# A Nanobody on a Bacterial DNA Polymerase: Reading the Interface

## The surface being covered

The target is a bacterial DNA-directed DNA polymerase, an enzyme that copies DNA; the chain used here may be only one domain of it. The binder, a nanobody, covers a surface built mostly from helices. Part of that surface is greasy, lined with valine, leucine, isoleucine and proline. Around the grease lie charged groups: glutamates in one area, arginines in others. A binder here has to fill the nonpolar part and also answer the charges.

Every structure and every binding outcome below is computed, not measured. Whether any of these designs really binds is unknown.

Target sequence: MRRQALALIEVAVVRDPGQGYELSLSYPSSGARALIPLCTFIEEWLRDLGAIVSGAGDRVFNFDERSHLQELVARTSIRGPEIVLALTEVEQARELARGNVNPQLIINGLVRNLRRRLIAT

Starting nanobody sequence: QVQLQESGGGLVQAGGSLRLSCAAAGRISSNTVLGWFRQAPGKEREFVGTMLRSSGYTYYADSVKGRFIISRDNAKNTVYLQMNSLKPEDTAVYYCAAIIPKPGSSDEDYYWGQGTQVTVSS

Folding the sequences together gives this model.
Amino acid sequence: MRRQALALIEVAVVRDPGQGYELSLSYPSSGARALIPLCTFIEEWLRDLGAIVSGAGDRVFNFDERSHLQELVARTSIRGPEIVLALTEVEQARELARGNVNPQLIINGLVRNLRRRLIAT
Amino acid sequence: QVQLQESGGGLVQAGGSLRLSCAAAGRISSNTVLGWFRQAPGKEREFVGTMLRSSGYTYYADSVKGRFIISRDNAKNTVYLQMNSLKPEDTAVYYCAAIIPKPGSSDEDYYWGQGTQVTVSS
């Protein structure tokens, strides 16, 4: 799930919104609570992005992907204050998963909300 | 509704330290972002730093990074701003904010305290 979480973030910050819908279709329709570990990995990746934006990229947890995350930040111009708001969207997605909301709706909503927080104005 | 009350402002010499407090009253969820902003005379209000209440994750403006530390006391529903190595350019009214996002929406509610004056003399 660690790589699936990174892929979700990449779809969110990519400029093509149609890929968010395609990603939501790739997730199983089994119980929404299976998304809870995914949310934990997404939070970890977002904290790593925050570390890179703040100049502390040597402290990323996912060291094996540090260079990739640095390129992602440089290309997308992700802003540091928006990372905190992005984390609130992941917390909401976790709460929806606990409430057994349709998992494809959760994923599609999360991709849109992460994009809105991190990229779009 | 959330009510915020800042305290701890005052006059301090350059290089000194000061600790601001922000007491929050009302319903505060784990999804609340608590933050500090400041406004110098004749300038726009600027971001200082924020904390996600649930995890304690913080983010700081470049101008204060390494000198200011946000902390919390969940039992007292209070957030703090420890300001170290103060400079004259830190002189401003400091505002506590509570940012309550509406998940799945582009809207969030901002709640502001009335502010506390910090004056750093040279």
């Amino acid at each position: 799930m660690r790589r699936q979480a990174l892929a979700l973030i990449e779809v969110a910050v990519v400029r093509d919104p149609g890929q968010g819908y395609e990603l939501s279709l790739s997730y199983p329709s089994s119980g929404a609570r299976a998304l809870i570990p995914l949310c934990t990995f997404i939070e970890e990746w977002l904290r790593d992005l925050g570390a890179i934006v703040s100049g502390a990229g040597d402290r990323v947890f996912n060291f094996d992907e540090r260079s990739h995350l640095q390129e992602l930040v440089a290309r997308t111009s992700i802003r540091g204050p928006e990372i905190v708001l992005a984390l609130t969207e992941v917390e909401q997605a976790r709460e929806l998963a606990r409430g057994n909301v349709n998992p494809q709706l959760i994923i599609n909503g999360l991709v849109r909300n992460l994009r809105r927080r991190l990229i779009a104005t | 509704q959330v009510q915020l009350q800042e305290s701890g402002g005052g006059l301090v010499q350059a290089g000194g330290s000061l600790r601001l407090s922000c007491a929050a009253a009302g319903r505060i969820s784990s999804n609340t972002v608590l933050g500090w902003f400041r406004q110098a005379p004749g300038k726009e209000r600027e971001f200082v730093g924020t904390m996600l209440r649930s995890s304690g994750y913080t983010y700081y403006a470049d101008s204060v990074k390494g000198r200011f530390i946000i902390s919390r006391d969940n039992a007292k529903n209070t957030v703090y701003l420890q300001m170290n190595s103060l400079k004259p350019e830190d002189t401003a009214v400091y505002y506590c904010a509570a940012i309550i996002p509406k998940p799945g929406s582009s809207d969030e509610d901002y709640y502001w305290g009335q502010g506390t004056q910090v004056t750093v003399s040279s």

Residues are numbered sequentially along each chain, not by an antibody numbering scheme. In the starting model, binder Y57 and Y59 (CDR2) lie over the greasy part of the target, which includes V84, L87 and P81. V33 (CDR1) also packs on V84. Binder S54 (CDR2) hydrogen-bonds to target E91, and E108 (CDR3) forms a salt bridge with target R117. Each mutant below is compared with the running best, which at first is this starting design.

## The arginine end of CDR3

Evaluated S105T + D107Q. This binder is predicted to bind more strongly than the running best, and it becomes the new one. Both positions sit in CDR3, near target R116 and R117. S105 starts with a backbone hydrogen bond to R116; T105 keeps only slight contact with E89 and R116. D107 has no steady contact, and Q107 just grazes R117. These contacts are too thin to explain the gain, and the pair cannot be split into separate contributions.

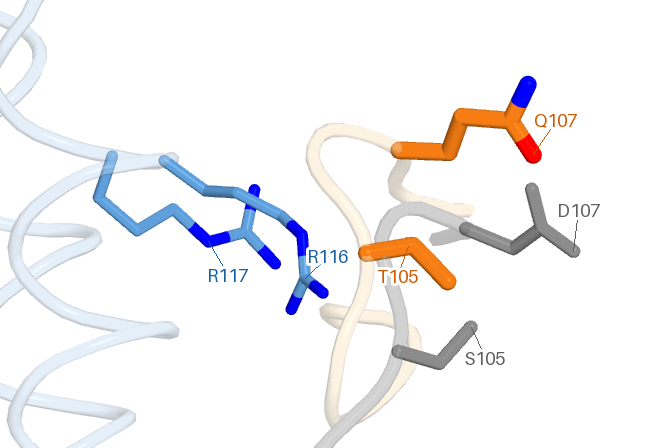
Close-up of S105T + D107Q with target R116 and R117; the old side chains are gray, the new ones orange and the target's residues blue. Here and below, any dashes link polar atoms that lie close in one sampled model; the description keeps to bonds found in a majority of the models.

## Position 50 and the greasy patch

L34M + T50I appears beneficial to binding in the model, and both substitutions are carried forward. M34 (CDR1), like L34 before it, has no steady contact with the target. Position 50, in CDR2, changes more: T50 only grazes target V84, while I50 packs on both P81 and V84. A likely reason is that a larger, fully nonpolar side chain suits this nonpolar spot better than threonine, though L34M is not tested apart from it.

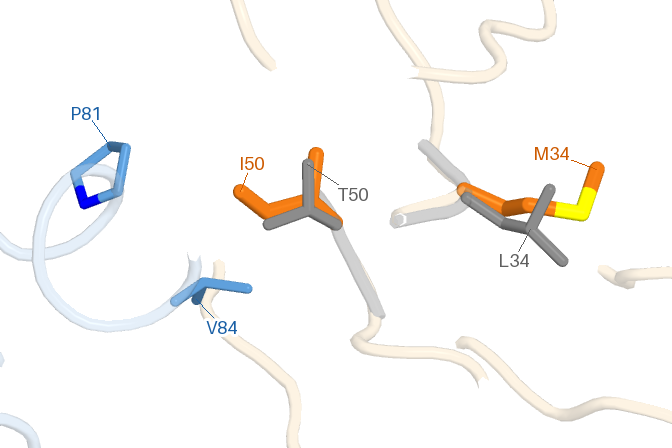
Close-up of T50I + L34M with target P81 and V84.

If you make I50D + P103E in this binder, predicted binding to the target goes down, and the running best stays as it is. The modelled pose itself changes. D50 no longer packs on P81 and V84 but hydrogen-bonds to target Q4, and E103 (CDR3) loses the packing that P103 had on target Q92. An acidic side chain is probably a poor match for the greasy spot that I50 fills. Since both substitutions arrive together, the loss cannot be pinned on either.

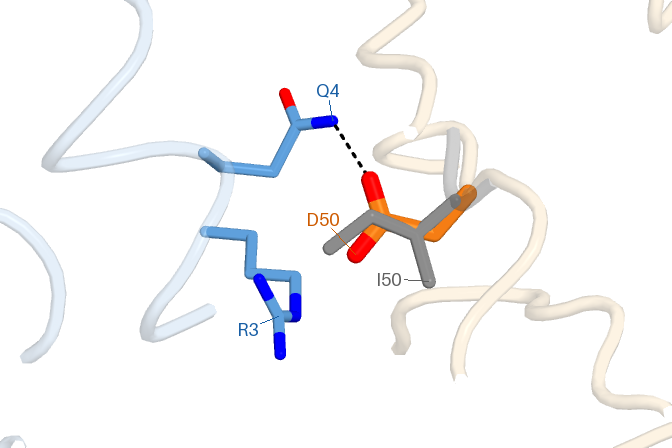
Close-up of I50D with target R3 and Q4, the old binder laid onto the new pose.

## CDR3 and CDR1 along the charged helices

In the presence of S106G, binding to the target appears enhanced in the prediction, and G106 joins the running best. This is a single substitution, so the effect belongs to it. The S106 side chain packs on target R116 and hydrogen-bonds to that residue's backbone. G106 has no side chain to do either; instead its own backbone hydrogen-bonds to R117, and the backbone of neighbouring T105 now bonds to R116. One plausible reading is that glycine's small size lets the loop sit closer to the arginines.

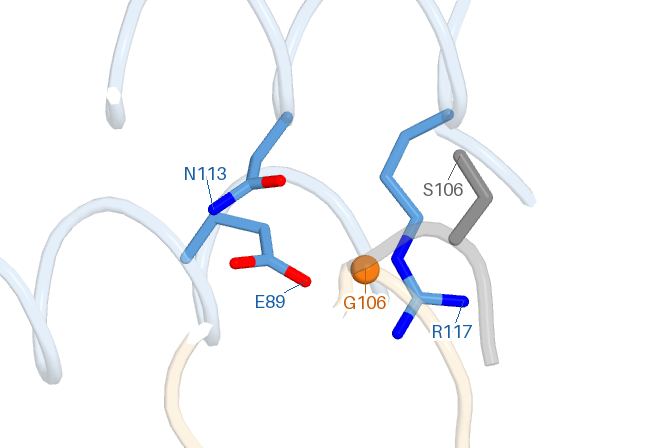
Close-up of S106G with target E89, N113 and R117, the old binder laid onto the new pose.

Evaluated N31H + I50L. This binder is predicted to bind more strongly than the running best, and it replaces it. In CDR1, N31 packs on target E91; H31 keeps that packing and adds a hydrogen bond to the same glutamate. At position 50, leucine packs on P81 and V84 just as isoleucine does. The new polar contact with an acidic residue is the clearest change and may account for the gain, but I50L is not isolated.

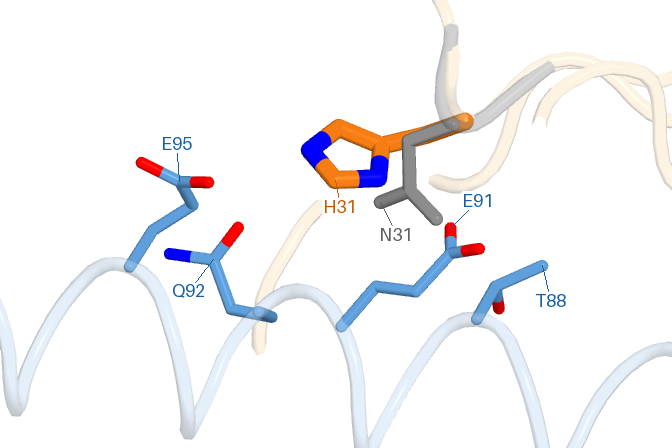
Close-up of N31H with target T88, E91, Q92 and E95.

P103L + E108G appears detrimental to binding, according to the model, and neither substitution is kept. Both are in CDR3. L103 packs on target Q92, which P103 only grazes, and binder V33 and I99 both pick up packing on L85. Against these gains, E108 gives up its salt bridge with target R117, and G108 merely brushes that arginine. Losing a charge pair is the likely cost, though the two substitutions are not separated.

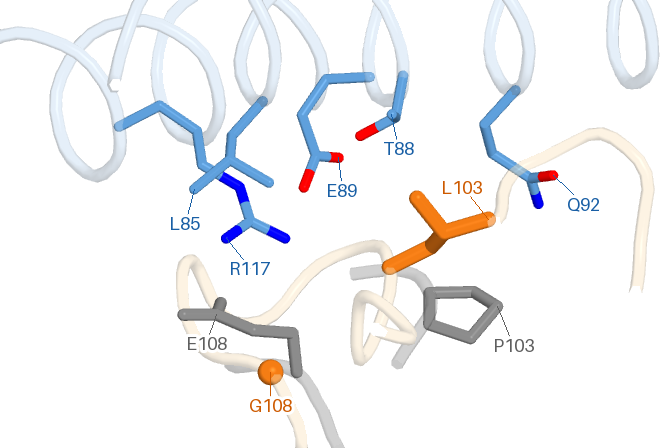
Close-up of P103L + E108G with target L85, T88, E89, Q92 and R117.

## The middle of CDR2

If you make S54W + I99V in this binder, predicted binding to the target goes down by a large margin, so the running best stands. S54 hydrogen-bonds to target E91; W54 makes no steady contact at all. The surroundings shift too: H31 trades its hydrogen bond with E91 for one with E95 and packs on Q92, while L52 no longer packs on E91. In CDR3, V99 grazes L85 much as I99 does. A bulky, mostly nonpolar group probably fits badly where a small polar one meets a glutamate.

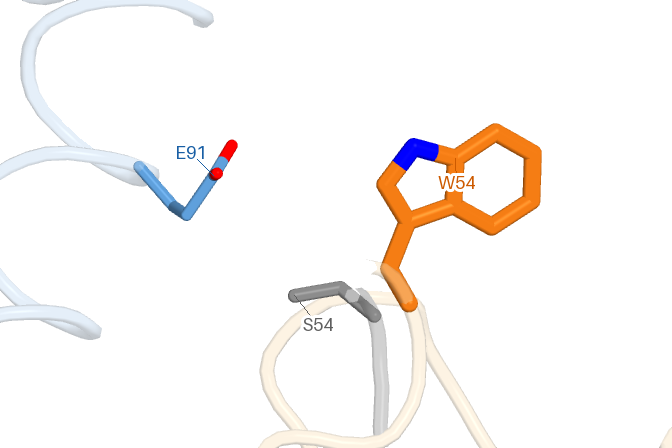
Close-up of S54W with target E91.

In the presence of Y57W, binding to the target appears diminished in the model, and Y57 stays. This substitution is tested alone. Y57 packs on target R47, V84 and L87, and W57 packs on the same three residues. The listed contacts therefore do not explain the drop. What the comparison does show is that another large aromatic ring, even one that touches the same neighbours, is not predicted to be an equal replacement.

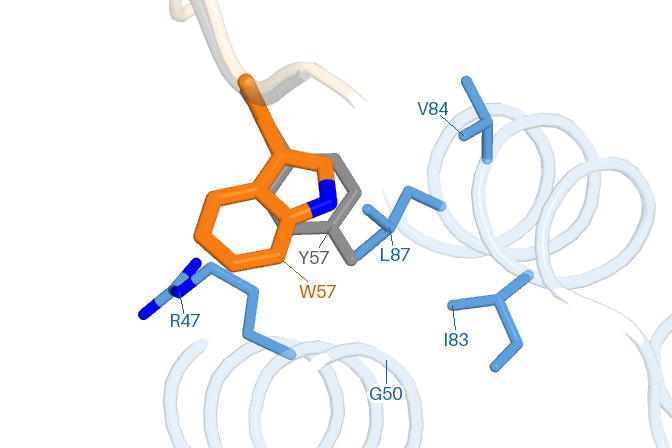
Close-up of Y57W with target R47, G50, I83, V84 and L87.

## CDR1 and CDR2 side by side

Evaluated H31P + V33L. This binder is predicted to bind far more weakly than the running best, which is unchanged. Both positions are in CDR1. H31 packs on and hydrogen-bonds to target E91, while P31 has no steady contact. V33 packs on V84; L33 packs on L85 and T88 instead. Proline's side chain cannot form the hydrogen bond that histidine makes, which probably matters, but the shift at position 33 may contribute as well.

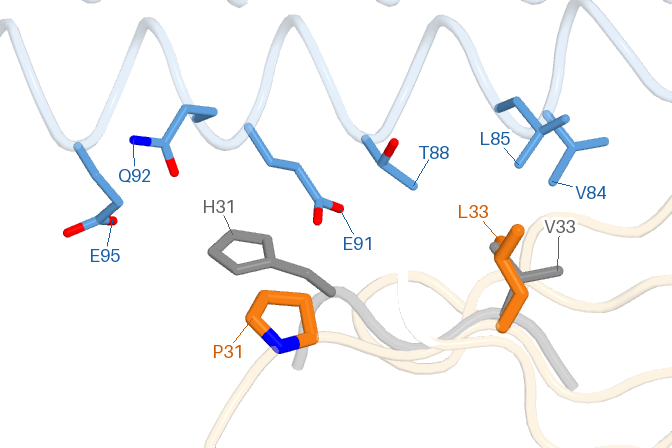
Close-up of V33L + H31P with target V84, L85, T88, E91, Q92 and E95.

L52T + Y57H appears strongly detrimental to predicted binding, and the running best is kept. In that design, L52 packs on target L87 and E91, and Y57 covers R47, V84 and L87. For the mutant, the model settles on no reliable pose, so there are no new contacts to compare. Both replacements are more polar or smaller than the residues they displace, which likely weakens the cover over L87. The pair does not show which one matters more.

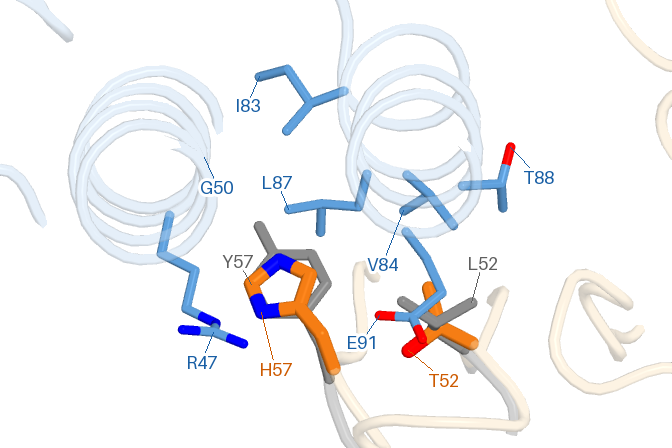
Close-up of Y57H + L52T with target R47, G50, I83, V84, L87, T88 and E91.

If you make V33Y in this binder, predicted binding to the target goes down sharply, and V33 is retained. This is a single substitution. V33 packs on target V84 in the running best, but with Y33 the model no longer places the binder with confidence. Tyrosine is much larger than valine and carries a polar hydroxyl, so a plausible reason is that it does not fit the space V33 occupies.

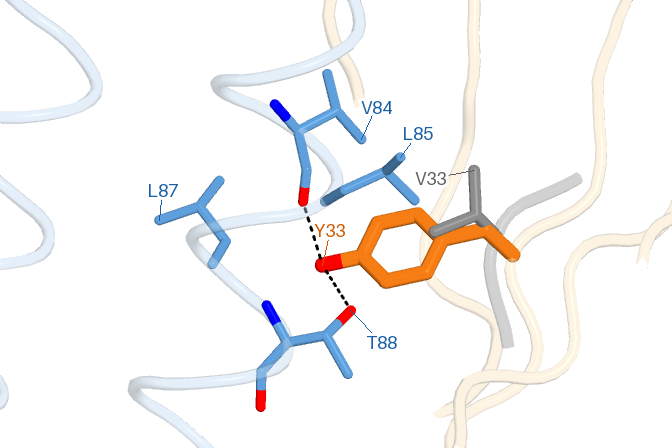
Close-up of V33Y with target V84, L85, L87 and T88.

In the presence of L52F + Y57A, binding to the target appears greatly diminished in the prediction, and neither substitution is carried forward. Again the model gives no trustworthy pose. A57 is far too small to replace the broad packing of Y57 on R47, V84 and L87, which is a likely part of the problem. F52 stays nonpolar but is bulkier than leucine, and its own effect remains unknown.

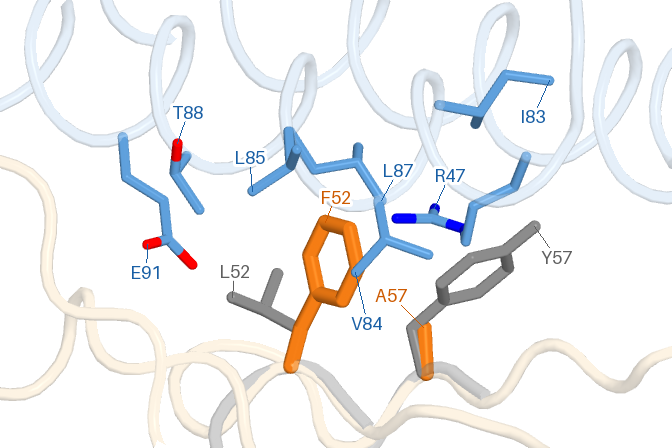
Close-up of L52F + Y57A with target R47, I83, V84, L85, L87, T88 and E91, the variant laid onto the earlier design's pose.

## The outer edge of CDR2, with CDR3

Evaluated Y59F + P101A. This binder is predicted to bind about as strongly as the running best, which is left as it was. Y59 packs on target V53, S54, G80 and P81; F59 keeps all four and adds G50. In CDR3, P101 packs on T88, while A101 only skims it. The ring at position 59 seems to matter more than its hydroxyl, although a small gain at one position could be hiding a small loss at the other.

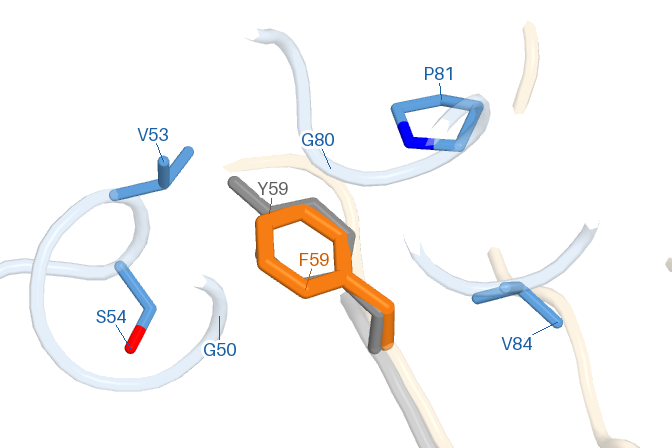
Close-up of Y59F with target G50, V53, S54, G80, P81 and V84.

S54I + Y57K appears severely detrimental to binding in the model, and the running best does not change. No dependable pose emerges. I54 cannot offer the side-chain hydrogen bond that S54 makes to target E91. K57 replaces an aromatic ring with a positive charge in a spot that includes target R47, also positive. Either change could plausibly hurt, and the pair leaves their shares unresolved.

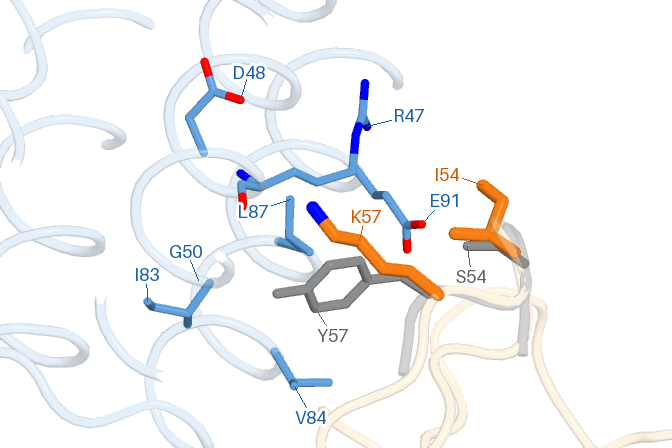
Close-up of Y57K + S54I with target R47, D48, G50, I83, V84, L87 and E91, the variant laid onto the earlier design's pose.

If you make Y59N + T105Y in this binder, predicted binding to the target goes down a great deal, so both substitutions are dropped. N59 hydrogen-bonds to target S54 and still packs on G80, but the packing on V53 and P81 is gone. In CDR3, Y105 gains a backbone hydrogen bond to R116, while G106 loses its own to R117. Small gains appear elsewhere, as Y57 packs on I83 and I99 on L85. The lost aromatic cover at position 59 is a likely cause, but not an isolated one.

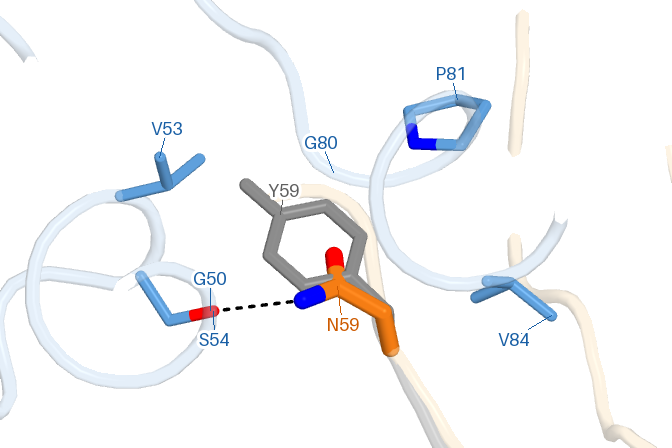
Close-up of Y59N with target G50, V53, S54, G80, P81 and V84.

## The final design

The overall best is the mutant that brought in N31H + I50L. Relative to the starting design it carries N31H, L34M, T50L, S105T, S106G and D107Q, and it is predicted to bind far more strongly.

Final nanobody sequence: QVQLQESGGGLVQAGGSLRLSCAAAGRISSHTVMGWFRQAPGKEREFVGLMLRSSGYTYYADSVKGRFIISRDNAKNTVYLQMNSLKPEDTAVYYCAAIIPKPGTGQEDYYWGQGTQVTVSS

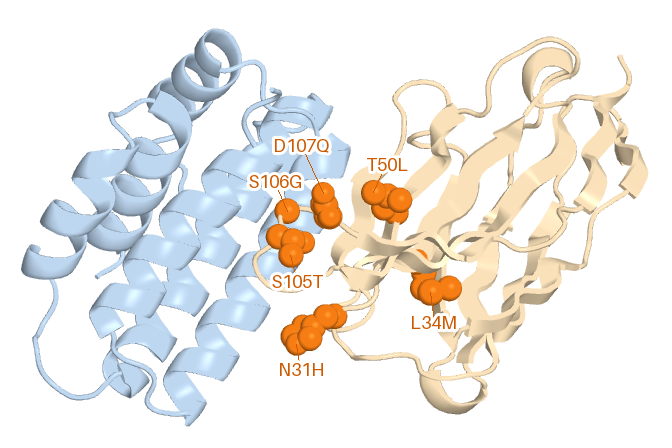
The whole final complex, with the target in pale blue, the binder in pale orange and the side chains that differ from the start as orange spheres.

## What this target wants from a binder

The predictions favor a nonpolar core in the binder, ringed by a few well-placed polar and charged contacts. In CDR2, position 50 suits a medium-sized greasy side chain: isoleucine and leucine both appear in improved designs, while aspartate appears in a weaker one. Position 57 wants tyrosine. Tryptophan alone is predicted to be worse, and histidine, alanine and lysine all occur in much weaker pairs. Position 59 wants an aromatic ring, with phenylalanine apparently tolerated and asparagine best avoided. Leucine is the safe choice at 52, though its replacements were only tried alongside changes at 57.

Against the target's glutamates, small or polar groups do best. S54 and H31 both reach E91, and the designs that replace S54 with tryptophan or isoleucine, or H31 with proline, are all predicted to be far weaker. Between them, V33 should stay compact: tyrosine is clearly disfavored, and leucine is doubtful.

Toward the target's arginines, glycine at 106 is favored on its own evidence, and E108 is worth keeping for its salt bridge with R117. T105 and Q107 come as a tested pair, without a clear explanation from contacts. P103 is best left alone, since both designs that change it are predicted to be weaker, though never through that change alone. In short, avoid charge in the greasy patch, bulk at 33 and 54, and any trade that gives up the tyrosine at 57.